Q: The target is a WYL domain-containing protein from Bacillaceae: MVKQLEKARKEKRPIEIIYVKKDNAVSQRTILVYGVTDTYIKAYCLKKKQPRIFKLDSILAASFVKKTYPLYA

The starting nanobody, numbered sequentially along its chain, is: QVQLVESGGGLVQAGGSLRLSCAASGRIDDNFIMGWFRQAPGKEREFVAAILRFDGKTYYADSVKGRFTISRDNAKNTVYLQMNSLKPEDTAVYYCAAAEIDDTNPYSERWYDYWGQGTQVTVSS

Structure prediction before any mutation:
Amino acid sequence: MVKQLEKARKEKRPIEIIYVKKDNAVSQRTILVYGVTDTYIKAYCLKKKQPRIFKLDSILAASFVKKTYPLYA
Amino acid sequence: QVQLVESGGGLVQAGGSLRLSCAASGRIDDNFIMGWFRQAPGKEREFVAAILRFDGKTYYADSVKGRFTISRDNAKNTVYLQMNSLKPEDTAVYYCAAAEIDDTNPYSERWYDYWGQGTQVTVSS
Repeated sequence: MVKQLEKARKEKRPIEIIYVKKDNAVSQRTILVYGVTDTYIKAYCLKKKQPRIFKLDSILAASFVKKTYPLYA
Repeated sequence: QVQLVESGGGLVQAGGSLRLSCAASGRIDDNFIMGWFRQAPGKEREFVAAILRFDGKTYYADSVKGRFTISRDNAKNTVYLQMNSLKPEDTAVYYCAAAEIDDTNPYSERWYDYWGQGTQVTVSS
């Protein structure tokens, strides 16, 4: 997962994440990553145009937005 | 529960310096952000600076960059705000704030859960 987030940061590509908040609420976010550390990521929420800090350990999944990929299997 | 106690406020002449302290007690761990907001009379409370406990990453309002420095001493659960080159427009009640990081906007007071009582800073001309 960290490698995907760093690739998204380097390529300036939107990435979708599944995030679990401390109250166990689960949500999907489309974000632009601009910082990755061992503990957290710094991102922009594209929909709300707000900076956000996410705990890395609370990210369940990450996947690139498919419209930005070439053809897949 | 987290409790925050500010100290170090006072009266200072323009161009002078003050150092604010915020001592935290209760359950504070490495995934917390701590910072400072200020409120001048008749104005909304505004962000000043914040620091992450884990790695010391800092955030500043544009109006204080280069003049104010936030720092931390994790052994004492304390953050400091060194305020240099003070101006009359820096006059405000300064509030310490803290939150556990969890989908956090570091610049917005809505994401901070714990607040101190405030300390008055007055900068005279």

A: Every structure here, and every gain, loss or tie, is computed rather than measured.

Q: What does K57->E do in the binder's CDR2?

A: K57 only grazes target K42. The design scores far above the start and becomes the incumbent. E57 forms a salt bridge with K42, so attraction probably replaces repulsion between two lysines. Elsewhere, binder N31 gains a hydrogen bond to target Y40.

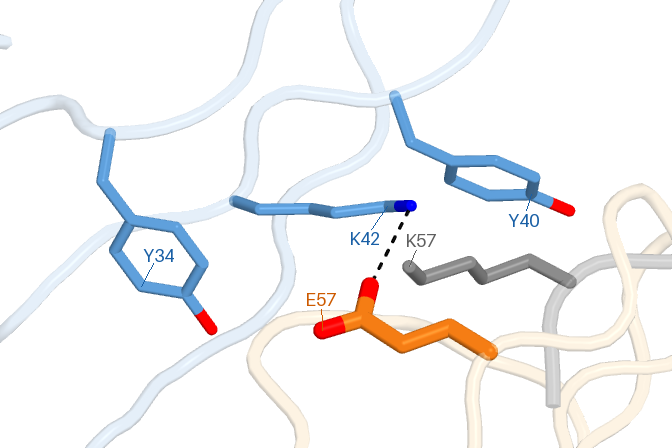
K57->E beside target Y34, Y40 and K42, with the old side chain gray, the new orange and target residues blue. Only one of the repeated predictions is pictured each time, with dashes for its possible hydrogen bonds; a bond that most other predictions lack is treated as absent in the text.

Q: What about D55->G + Y107->F?

A: D55 pairs with target K42, and Y107, in CDR3, rests on target P51. The pair is predicted to be strongly deleterious. F107 keeps its contact, while G55 has no stable partner. The lost salt bridge may be responsible, but neither substitution is tested alone.

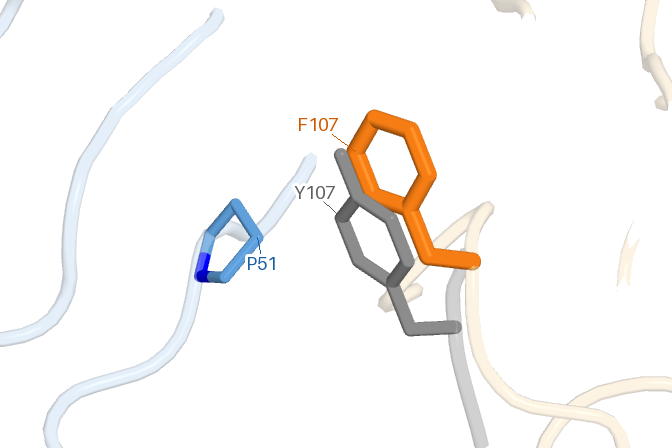
Y107->F beside target P51.

Q: And I101->Q + D103->N + T104->F, in CDR3?

A: I101 lies against target Y40 and I53. D103 forms salt bridges with target R29 and R52 and touches target Y19 and F54. Both D103 and T104 hydrogen-bond to target I53, backbone to backbone. This design scores far below the incumbent. No reliable binding arrangement emerges, so new contacts cannot explain why.

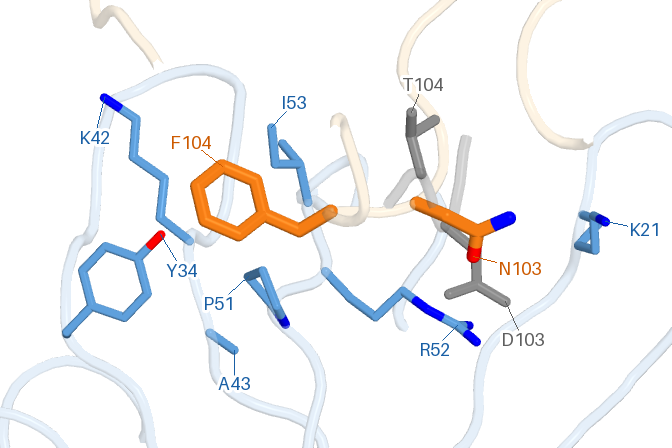
D103->N + T104->F overlaid on the incumbent's pose, near target K21, R52 and I53.

Q: How does L52->V + N105->S + Y107->A fare?

A: L52, in CDR2, contacts target I53, N105 brushes target Q50, P51 and R52, and Y107 sits against that same proline. The combination is computed to be highly unfavorable, and its placement is uncertain. Shrinking all three side chains may remove too much packing.

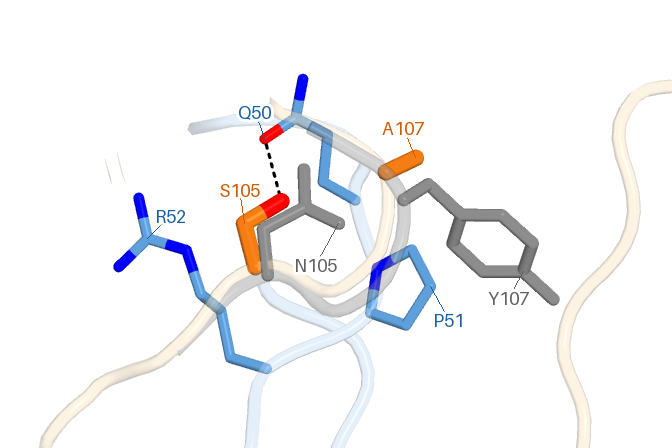
N105->S + Y107->A near target Q50, P51 and R52.

Q: What happens with L52->F + F54->R + Y107->W?

A: These binder residues touch target I53, Y40 and P51, respectively. The design comes out far behind in the prediction. F52 shifts to target Y40, R54 hydrogen-bonds to target T39, and W107 stays on target P51. Binder N31 and I101 lose contact with Y40, suggesting that the larger side chains disturb the fit around it.

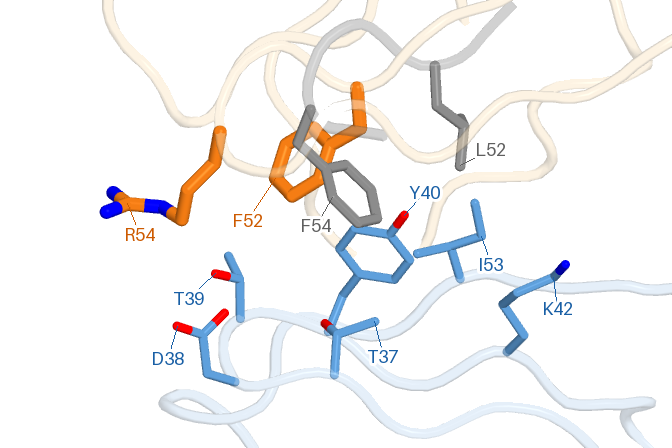
L52->F + F54->R near target T39, Y40 and I53.

Q: And D55->M + Y59->D + N105->L?

A: D55 has its salt bridge to target K42, Y59 skims target Y34 and I53, and N105 lightly meets target Q50 through R52. The result scores far below the incumbent. The binder cannot be placed with confidence, leaving the cause unresolved.

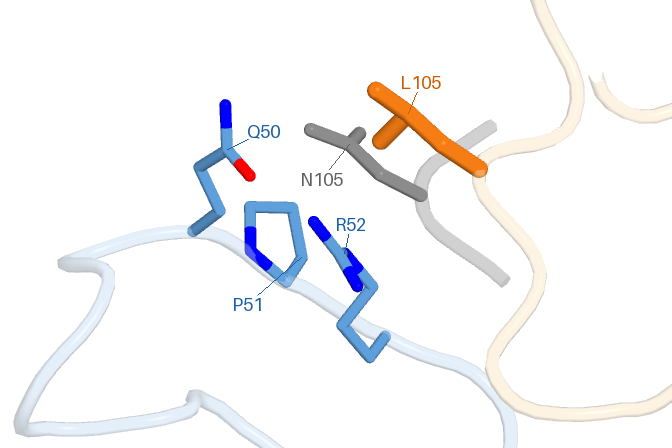
N105->L near target Q50, P51 and R52.

Q: What does F54->L + D103->V do?

A: Binder F54 leans on target Y40, and D103 pairs with target R29 and R52. The change is predicted to be strongly deleterious. L54 moves to target T39. V103 retains the backbone bond and packing but cannot form salt bridges, plausibly the larger cost.

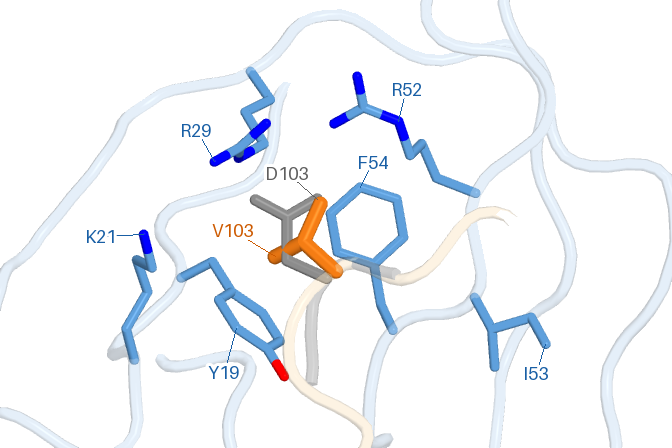
D103->V among target Y19, R29, R52 and F54.

Q: What about T104->V alone?

A: T104 holds target I53 through a backbone hydrogen bond. The design scores below the incumbent. V104 keeps that bond and adds packing against I53, while binder P106 slips from I53 to target P51. That rearrangement may outweigh the added contact.

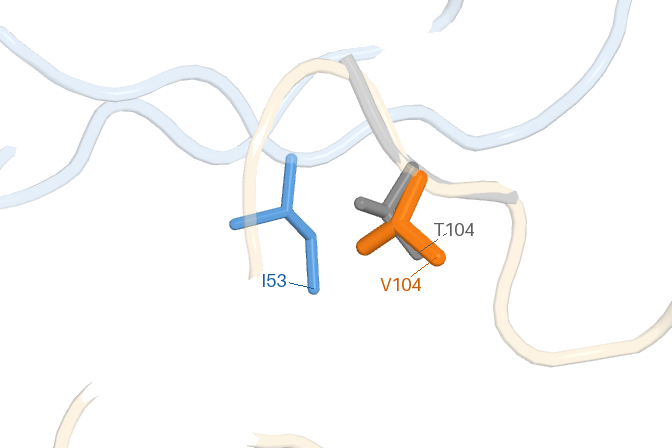
T104->V beside target I53.

Q: And D30->L + F54->V + T104->V?

A: D30, in CDR1, grazes target Y40, binder F54 packs against it, and T104 bonds to the backbone of target I53. This design comes out ahead in the prediction, and all three substitutions enter the incumbent. L30 has no lasting contact, V54 stays on target Y40, and V104 packs against target I53. Binder L52 and D55 now engage Y40, although D55 gives up its salt bridge. Since T104->V alone is unfavorable, the gain presumably depends on one or both companions, perhaps by letting CDR2 settle around Y40.

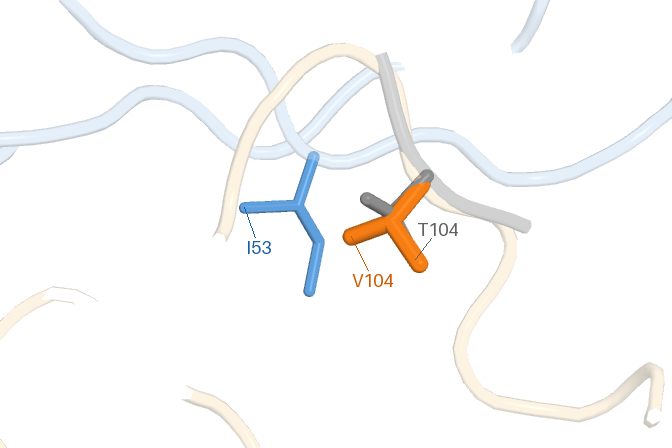
T104->V, from this combination, beside target I53.

Q: How does D29->T + W111->D compare?

A: D29, in CDR1, has no consistent partner, and W111, in CDR3, lies against target R52. The pair is predicted to be neutral, so the incumbent stays. T29 remains unengaged, and D111 forms a salt bridge with R52. Charge pairing may roughly compensate for the lost aromatic packing.

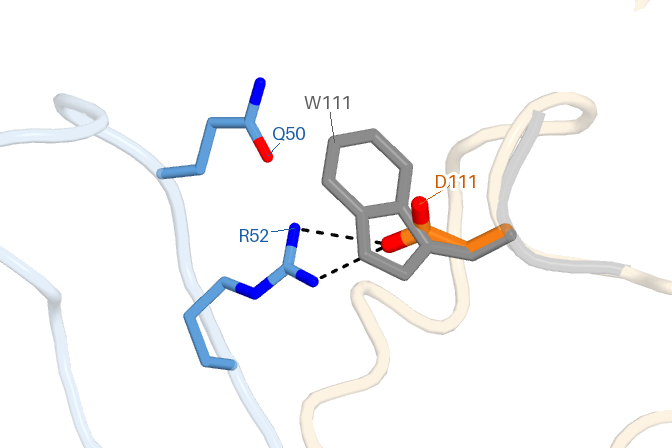
W111->D near target Q50 and R52.

Q: What of D103->P + N105->I + P106->N?

A: D103 holds both target arginines and the backbone of target I53, while N105 touches target P51 and P106 touches I53. The set is computed to be highly unfavorable and yields no dependable pose. Proline lacks both a charge and a backbone NH, which could matter at 103, though its effect is not isolated.

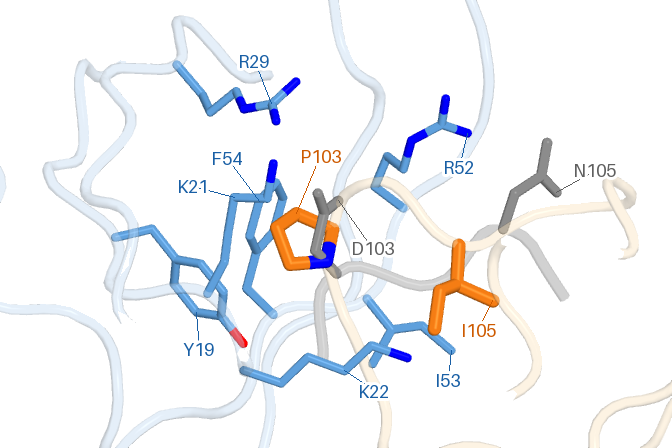
D103->P + N105->I near target Y19, R29, R52 and I53.

Q: And Y59->H, in CDR2?

A: Y59 now packs against target I53. The design comes out behind in the prediction. H59 only brushes target K42 and I53, so the smaller, more polar ring probably covers the isoleucine less well.

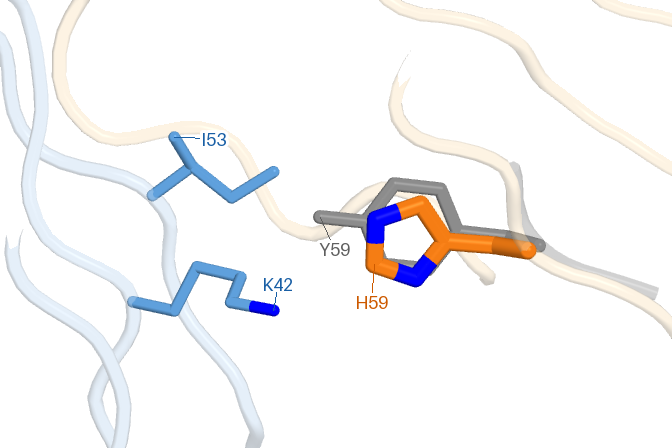
Y59->H near target K42 and I53.

Q: What does D103->S do by itself?

A: D103 bridges target R29 and R52, packs against target Y19 and F54, and bonds to target I53. Serine scores far below it. S103 preserves that packing and the backbone bond to I53 but loses both salt bridges, pointing to the negative charge as the important feature.

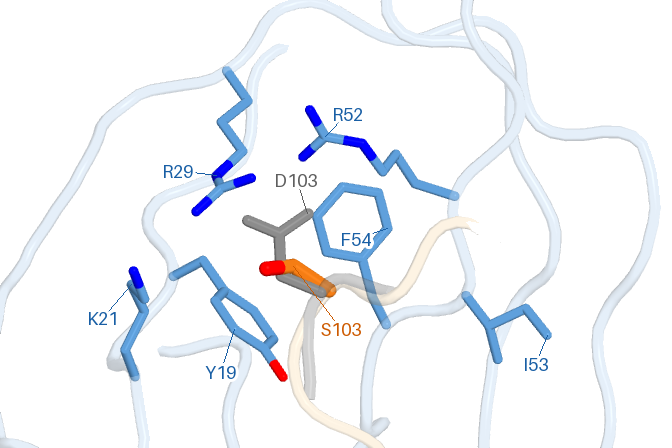
D103->S among target Y19, R29, R52 and F54.

Q: And D103->M?

A: The same aspartate, paired with target R29 and R52, is replaced. Methionine is predicted to be strongly deleterious. It keeps the backbone bond to target I53 and packs against target Y19, K21, R29 and F54. As with valine, hydrophobic contact apparently cannot replace charge in this basic patch.

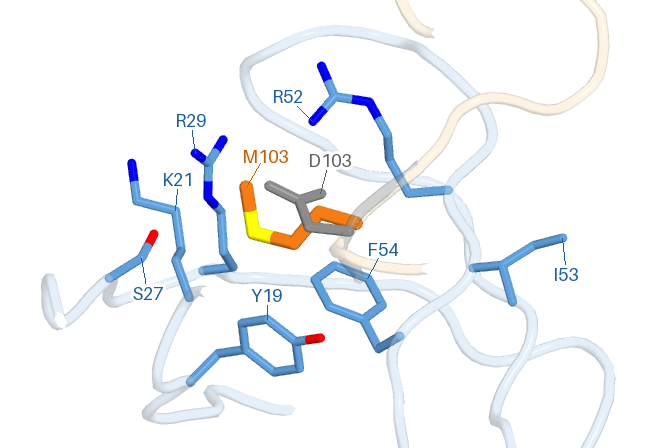
D103->M among target Y19, K21, R29 and R52.

Q: How about A99->V + P106->V, in CDR3?

A: A99 makes no persistent target contact, and P106 rests on target I53. The design scores above the incumbent and replaces it. V99 still has no partner and V106 barely reaches I53, but binder I101 gains packing against target Y40 and K55. The benefit may come indirectly from loop shape, and neither substitution can be credited alone.

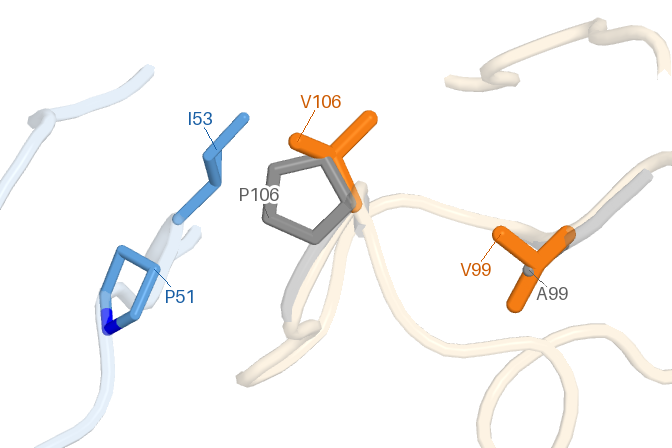
A99->V + P106->V with target P51 and I53.

Q: And Y59->R + I101->T + V104->Y?

A: Y59 touches target I53, I101 spans target Y40, I53 and K55, and V104 bonds to the backbone of I53. The design comes out far behind in the prediction, without a trustworthy pose. Disrupted packing around I53 is a possible cause, but there are no contacts to confirm it.

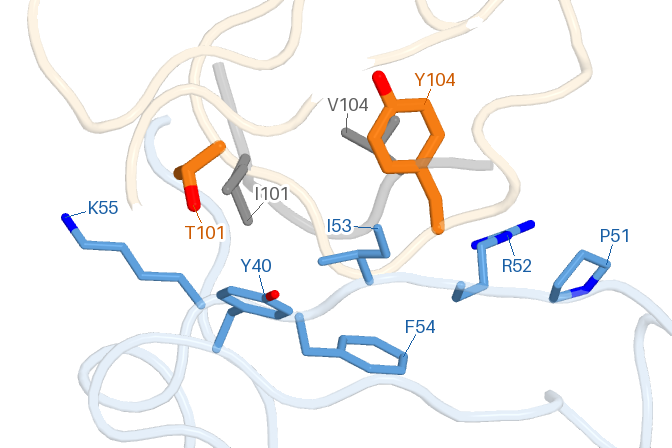
I101->T + V104->Y overlaid on the incumbent's pose, near target Y40, I53 and K55.

Q: Which design is best overall?

A: It carries D30->L + F54->V + K57->E + A99->V + T104->V + P106->V, scores far above the start and has a confidently predicted interface: QVQLVESGGGLVQAGGSLRLSCAASGRIDLNFIMGWFRQAPGKEREFVAAILRVDGETYYADSVKGRFTISRDNAKNTVYLQMNSLKPEDTAVYYCAAVEIDDVNVYSERWYDYWGQGTQVTVSS

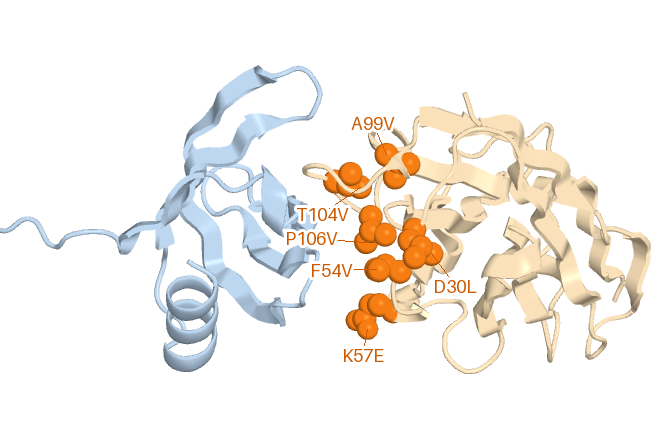
The final complex, with the target pale blue, the binder pale orange and substituted side chains as orange spheres.

Q: What does this target want from a binder?

A: The predictions favor acidic side chains facing its basic ones, above all binder D103 against target R29 and R52, and binder E57 against target K42. They also favor backbone pairing of binder 103 and 104 with the target strand at I53.

Around target Y40 and I53, the favored surface is largely hydrophobic: binder L52, V54, Y59 and I101, with a hydrogen bond from D55. Binder D102 hydrogen-bonds to target Y19, Y107 covers target P51, and position 111 appears to accept either tryptophan or aspartate beside target R52.

The predictions argue against an uncharged residue at binder 103, lysine at 57 and histidine at 59. Valine at 104 calls for care, since it is unfavorable alone yet belongs to a favorable combination.